Client: The target is a DUF6378 domain-containing protein from Hyphomicrobiales, possibly just one domain of it: MSPEIYCSGCAKKASACDCGDVAVKPVRVTILEEGAGLTNGSRDASYGPPKVNLACSGELKAVFRKHMRRQLSAGELEAIDMVLTKVGRVATSPKPVRDTYVDGATYFAIAGEIALDVS

The starting design is an 86-residue minibinder: SPPSVAELLRFLDHLVREILSYAAFFPGVPRGQFAVPGDAREDVEWLAEELAEVDPEAAERFRRIIESKDADALREFLREARRRHQ

This is the structural model for those sequences.
């Protein structure tokens, strides 16, 4: 089953879009395109209680290390830790925040670039 | 409930690493500076408040460092915190 297609210009469903020139893209593509640039989260967004968020981040990083089968370079590991920080915010946020996903995808691409350029 | 000192130090470590990694990995942050990612802003404010309950002078230094965006000062702040409570 394909994900719902939305107009990138007006955020309406493709079937309801009345923008003449706007390409219709899956949300996953728009997230990846935005991740190529520098991002900051919304000042008004809530990401859940800081104590819970920070504890979740630490626990995720500990579990990752427990199951590692290879020694990641310092750069790759730092980028992965940043992915896990953003995943933790997904878990603790009361509502989805687009920037959390954009940043997470960007850090994962960075981790992959580091890992594949060396190996 | 408020965090223990040990928890507070772990949270400081995670948060400072996030801020410095953002500066290192993303373009647009000037050399020698950092920017607080938007989704870390509430965590920074909360940490400063909790730090003020156990060490008001450290909390004031932390707030000044955040305001100045001085990356070297932030690194030194974390090193000092680790040294005092190791």
């Amino acid at each position: 089953m394909s994900p719902e297609i939305y107009c990138s210009g007006c955020a309406k469903k493709a079937s309801a879009c009345d923008c003449g020139d706007v390409a219709v893209k899956p949300v996953r593509v728009t997230i990846l395109e935005e991740g190529a640039g520098l991002t900051n989260g919304s000042r008004d967004a809530s990401y859940g209680p800081p104590k819970v968020n920070l504890a979740c981040s630490g626990e995720l990083k500990a579990v990752f290390r427990k199951h590692m089968r290879r020694q990641l370079s310092a750069g790759e590991l730092e980028a992965i830790d940043m992915v896990l920080t953003k995943v933790g915010r997904v878990a603790t946020s009361p509502k989805p925040v687009r920037d959390t996903y954009v940043d997470g995808a960007t850090y994962f691409a960075i981790a992959g670039e580091i890992a594949l350029d060396v190996s | 409930s408020p965090p223990s000192v040990a928890e507070l130090l772990r949270f400081l470590d995670h948060l400072v690493r996030e801020i410095l990694s953002y500066a290192a990995f993303f373009p647009g942050v000037p050399r020698g500076q950092f920017a607080v990612p938007g989704d870390a802003r509430e965590d920074v404010e909360w940490l400063a408040e909790e730090l003020a309950e156990v060490d008001p002078e450290a909390a004031e230094r932390f707030r000044r460092i955040i305001e100045s965006k001085d990356a070297d000062a932030l690194r030194e702040f974390l090193r000092e915190a680790r040294r005092r409570h190791q």

Where do they meet?

Consultant: The structures and binding outcomes here all come from prediction, not measurement. The site is mostly helical, with the target's basic Lys86 and Arg89 near hydrophobic Leu54 and Met82, and a loop running from Gly37 to Tyr47 alongside. The binder covers it mainly with its first two helices.

Client: What happens on changing aspartate 39 to leucine?

Consultant: Predicted binding is much weaker. In the binder's second helix, Asp39 lies against the target's Tyr47 and forms salt bridges with Lys86 and Arg89. Leucine leaves no reliable placement for the binder, probably because it cannot balance those charges.

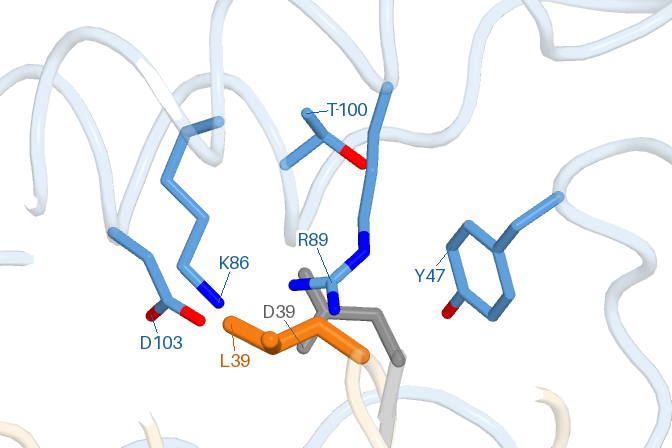
Aspartate 39 to leucine, overlaid on the earlier pose near Tyr47, Lys86 and Arg89, with the old side chain gray, the new orange and target residues blue. Throughout, dashed lines are the polar contacts of just the one model drawn; the discussion ignores those that don't recur across predictions.

Client: And glutamate 18 to proline?

Consultant: The calculation strongly disfavors it. From the first helix, Glu18 rests on the target's Met82 and also pairs with Lys86 and Arg89. The variant's position is uncertain; proline removes the charge and may distort the helix too.

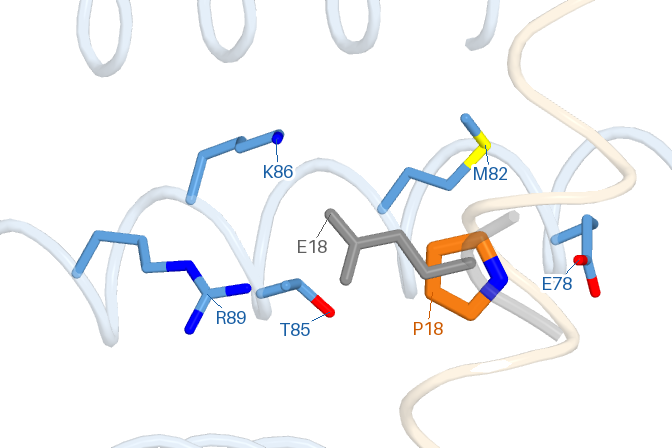
Glutamate 18 to proline, with the target's Met82, Lys86 and Arg89.

Client: How about glutamate 18 to arginine?

Consultant: Again, predicted binding is far weaker, with no dependable pose. Arginine suits a helix but would bring positive charge toward the target's Lys86 and Arg89, which suggests the acid itself matters.

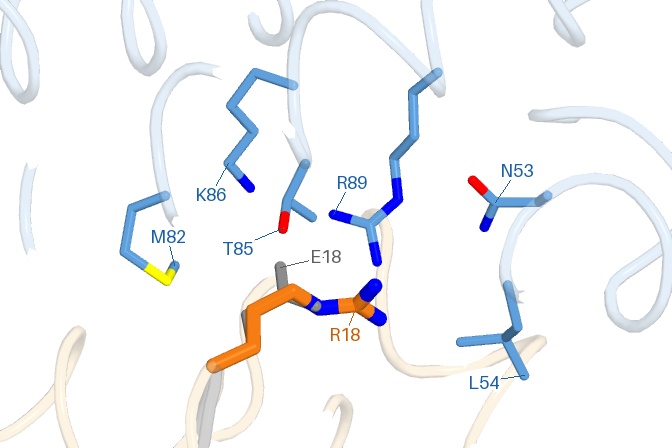
Glutamate 18 to arginine, overlaid on the earlier pose near the target's Met82, Lys86 and Arg89.

Client: What does arginine 41 to lysine do?

Consultant: Predicted binding is essentially unchanged. Arg41, in the second helix, leans on the target's Arg43 and hydrogen-bonds to its backbone. Lysine makes no consistent contact, so those interactions seem dispensable. The starting design remains the template, the best so far, on which edits are made.

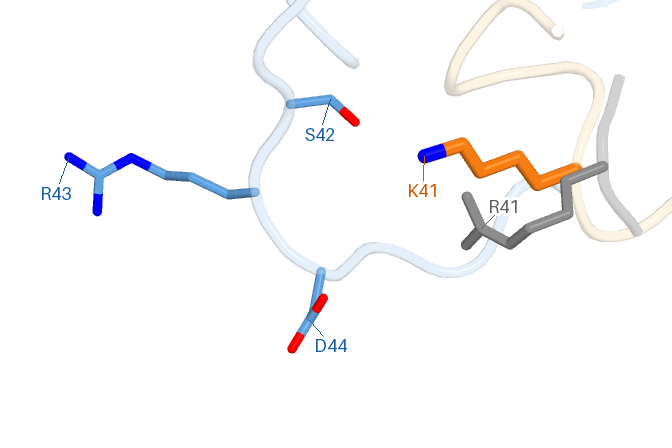
Arginine 41 to lysine, with the target's Ser42, Arg43 and Asp44.

Client: What about proline 3 to aspartate?

Consultant: This variant is disfavored by the calculation. Pro3, in the binder's opening loop, only grazes the target's Lys51. An acid might seem a natural partner, yet the placement becomes uncertain, and so light a contact does not explain why.

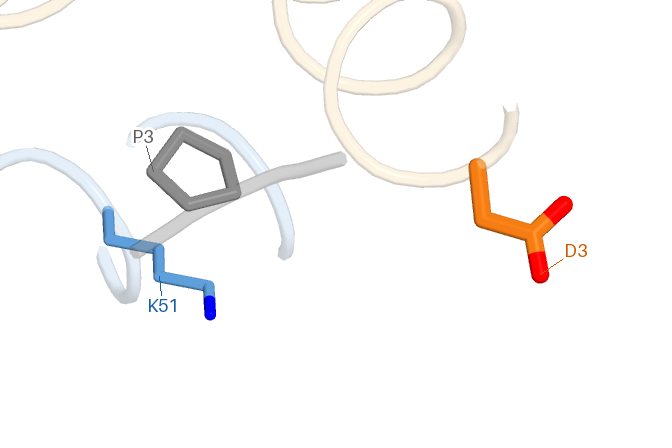
Proline 3 to aspartate, overlaid on the earlier pose beside the target's Lys51.

Client: Take glutamate 18 to tryptophan together with serine 21 to histidine.

Consultant: Predicted binding is much weaker. The edits remove Glu18's salt bridges and replace Ser21, which hydrogen-bonds to the target's Glu78 and sits against Met82. No clear pose emerges. Crowding by the rings is possible, but losing the acid could suffice, so histidine's part is unknown.

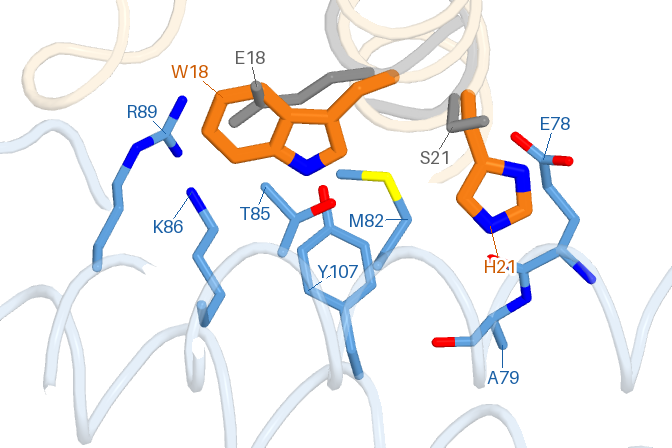
Glutamate 18 to tryptophan and serine 21 to histidine, overlaid on the earlier pose near the target's Glu78, Met82, Lys86 and Arg89.

Client: How does aspartate 39 to serine fare?

Consultant: It is heavily disfavored by the calculation, and the binder finds no settled position. Serine is small and polar but cannot form salt bridges with the target's Lys86 and Arg89. Taken with leucine, this points to a need for negative charge.

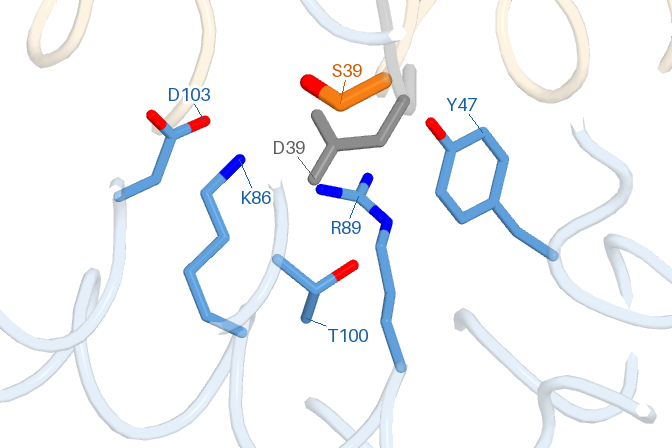
Aspartate 39 to serine, overlaid on the earlier pose near the target's Tyr47, Lys86 and Arg89.

Client: And aspartate 39 to glutamate, with arginine 41 to glutamine?

Consultant: The calculation finds little difference, so the template stays. Glu39 keeps the salt bridges to the target's Lys86 and Arg89 and the contact with Tyr47, though a backbone hydrogen bond involving Arg89 goes. Gln41 still touches the target's Arg43, without the hydrogen bond. In this pairing, a longer acid appears acceptable.

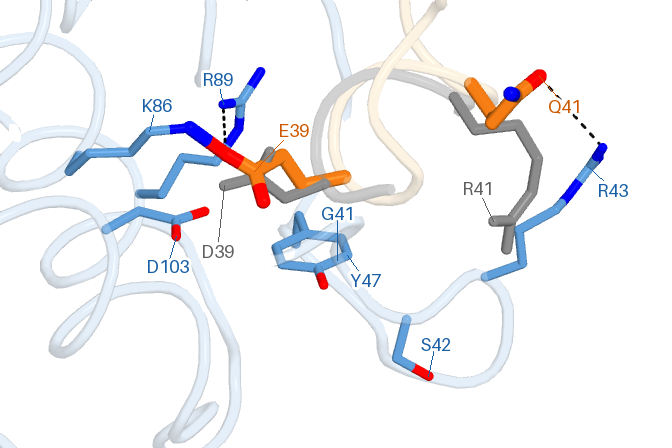
Aspartate 39 to glutamate and arginine 41 to glutamine, with the target's Arg43, Tyr47, Lys86 and Arg89.

Client: What comes of proline 3 to glutamate?

Consultant: Predicted binding is weaker. Despite its longer reach toward the target's Lys51, glutamate also leaves the pose in doubt. Proline's stiffness may help this loop, but the contacts offer no answer.

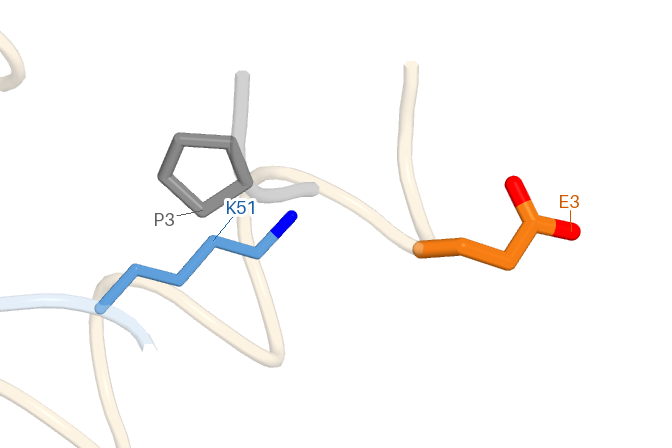
Proline 3 to glutamate, overlaid on the earlier pose beside the target's Lys51.

Client: What about histidine 14 to asparagine?

Consultant: Predicted binding is stronger, and this becomes the template. His14, in the first helix, lies against the target's Gly58 and hydrogen-bonds to Lys61. Asn14 keeps that bond and adds others to Ser57 and the backbone of Leu54, while the binder's Leu15 settles against Leu54. A compact amide, able to donate and accept hydrogen bonds, seems to fit this polar spot better.

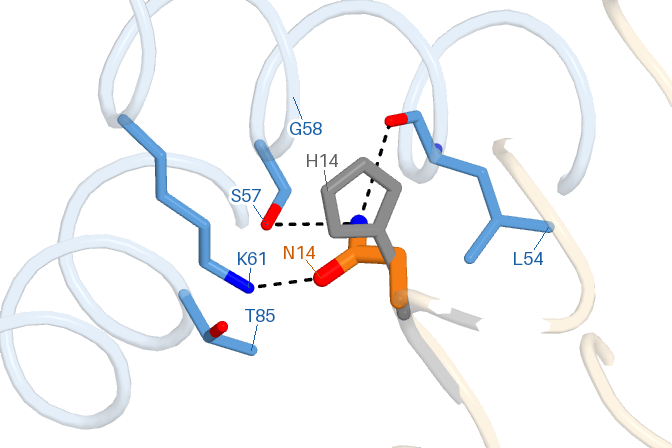
Histidine 14 to asparagine, with the target's Leu54, Ser57, Gly58 and Lys61.

Client: And alanine 40 to tryptophan?

Consultant: The calculation disfavors it by a wide margin. Ala40, in the second helix, just brushes the target's Arg89. With tryptophan there is no trustworthy pose; its bulk plausibly disturbs the salt bridges around that arginine.

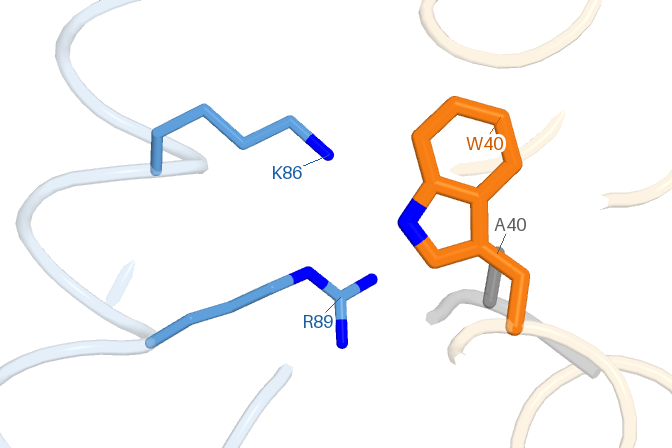
Alanine 40 to tryptophan, with the target's Lys86 and Arg89.

Client: How does arginine 41 to glutamate turn out?

Consultant: It is favored by the calculation and carried forward. In the current template, Arg41 sits close to the like charge of the target's Arg43, whereas Glu41 forms a salt bridge with it. Since lysine and, in a paired edit, glutamine changed little, the gain probably comes from adding the attraction.

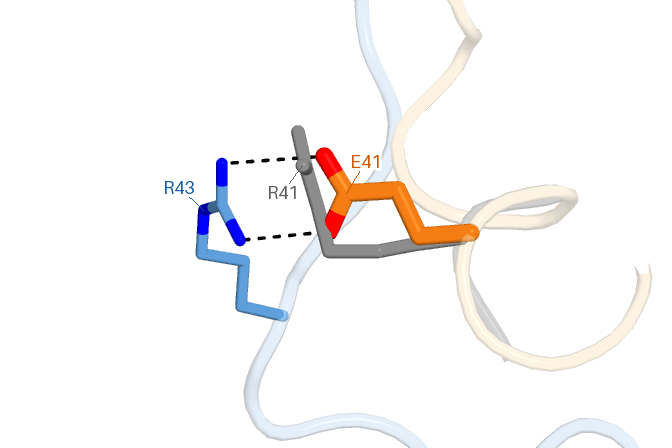
Arginine 41 to glutamate, with the target's Arg43.

Client: Consider phenylalanine 11 to valine with aspartate 43 to glycine.

Consultant: Predicted binding is weaker. Phe11, in the first helix, covers the target's Lys51, Leu54 and Ala55. The binder's Asp43 meets Pro50 and Leu54, hydrogen-bonds to Asn53 and pairs with Arg89. Both replacements merely skim Pro50, and the binder shifts. Lost packing, lost charge or a looser second helix could each contribute; the edits cannot be separated.

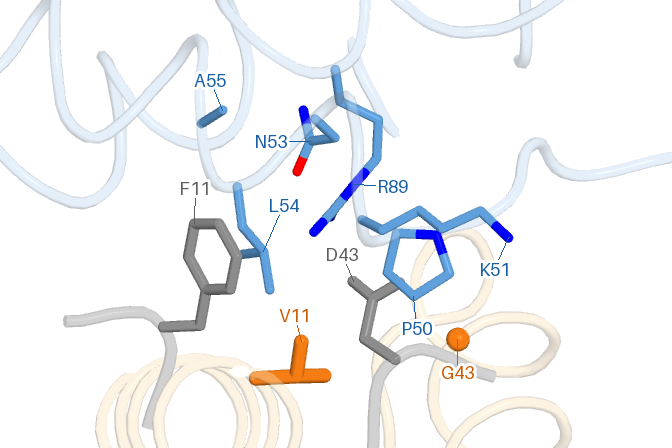
Phenylalanine 11 to valine and aspartate 43 to glycine, with the target's Pro50, Asn53, Leu54 and Arg89.

Client: What does glycine 38 to aspartate do?

Consultant: It makes predicted binding far weaker. At the start of the second helix, Gly38 hydrogen-bonds through its backbone to the target's Asn40. Asp38 loses that contact and ends up near the target's Asp99 as the binder moves. The close backbone approach may leave no room for a side chain, and charge repulsion could add to the cost.

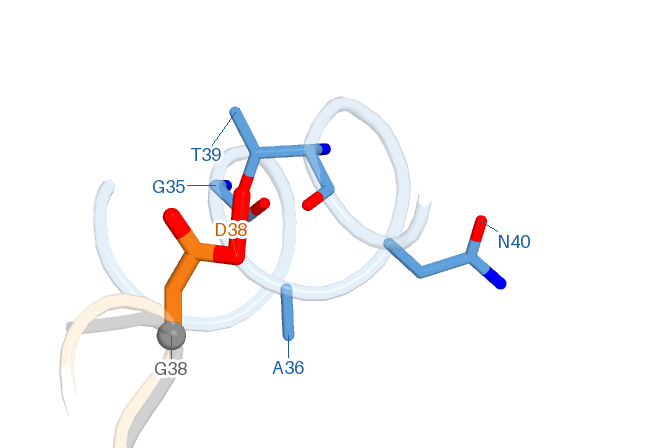
Glycine 38 to aspartate, with the old binder overlaid on the new pose near the target's Thr39 and Asn40.

Client: And phenylalanine 11 to leucine?

Consultant: The calculation favors it, making this the template. Leu11 stays against the target's Leu54 and Ala55 but releases Lys51, which gains a salt bridge with the binder's Glu7. Leucine may fill the hydrophobic patch while leaving the lysine freer; valine, in the earlier pair, did not hold that patch.

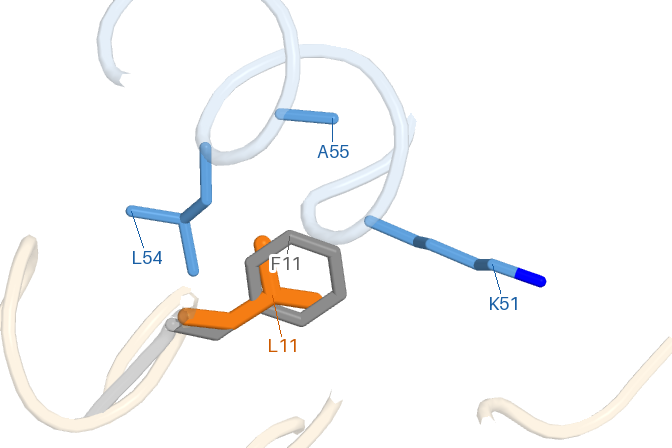
Phenylalanine 11 to leucine, with the target's Lys51, Leu54 and Ala55.

Client: What about tryptophan 46 to phenylalanine?

Consultant: Predicted binding stays about level, and tryptophan is retained. Trp46, in the second helix, touches the target's Pro50, Lys51 and Leu54. Phe46 gives up Leu54, but the binder's Leu47 takes over that contact, perhaps compensating for the smaller ring.

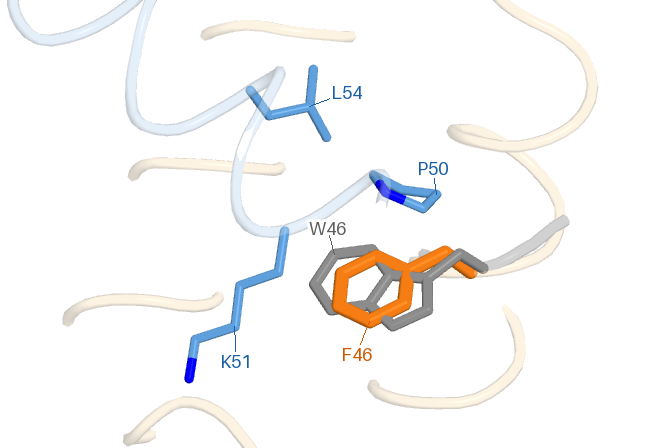
Tryptophan 46 to phenylalanine, with the target's Pro50, Lys51 and Leu54.

Client: How about phenylalanine 26 to lysine with proline 37 to glutamine?

Consultant: Predicted binding is stronger, and both edits are kept. They lie in the loop between the binder's first two helices. Phe26 rests on the target's Leu38; Lys26 keeps that contact and adds hydrogen bonds to Asn40 and the backbone of Gly37 and Leu38. The binder's Pro37 hardly reaches Asn40, whereas Gln37 hydrogen-bonds to the target's Thr39, Lys86 and Asp103. Both seem to satisfy polar groups that the old side chains could not, though neither can take sole credit.

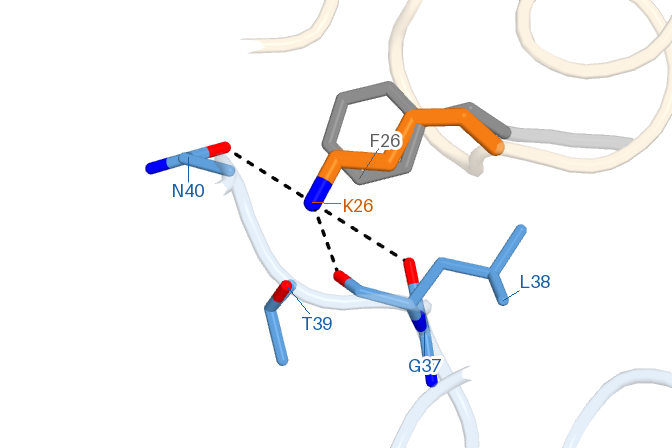
Phenylalanine 26 to lysine, with the target's Gly37, Leu38, Thr39 and Asn40.

Client: Which design is best overall?

Consultant: That variant, with Leu11, Asn14, Lys26, Gln37 and Glu41. Its predicted binding is far stronger than the starting design's, and its interface is modelled with confidence.

Its sequence is: SPPSVAELLRLLDNLVREILSYAAFKPGVPRGQFAVQGDAEEDVEWLAEELAEVDPEAAERFRRIIESKDADALREFLREARRRHQ

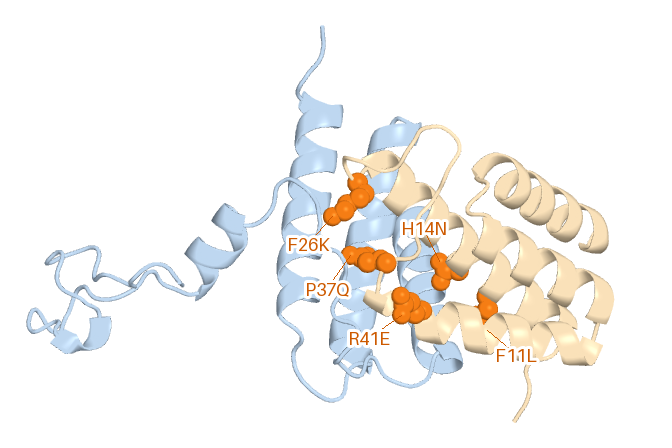
The final complex, with the target pale blue, the binder pale orange and side chains that differ from the start as orange spheres.

Client: So what does this target want from a binder?

Consultant: Above all, the predictions favor acids facing the target's Lys86 and Arg89: glutamate at binder position 18, and aspartate or apparently glutamate at 39. The binder's Asp43 joins that network, though it is never changed alone. Glutamate at 41 pairs with the target's Arg43.

Around these charges, the predictions favor leucine at 11 against the target's Leu54 and Ala55, and either tryptophan or phenylalanine at 46 over Pro50 and Lys51. The binder's Phe25, never edited, supplies further packing against Ala79, Tyr107 and Ile110. Polar side chains complete the fit: asparagine at 14 for the target's Ser57 and Lys61, and lysine at 26 together with glutamine at 37 for the loop from Gly37 to Asn40.

The calculation argues against removing the negative charge at binder positions 18 or 39, replacing Pro3 with an acid, or cutting 11 and 43 down to valine and glycine together. It also favors keeping the binder's Gly38 and Ala40 small, where it closely approaches the target's Asn40 and Arg89.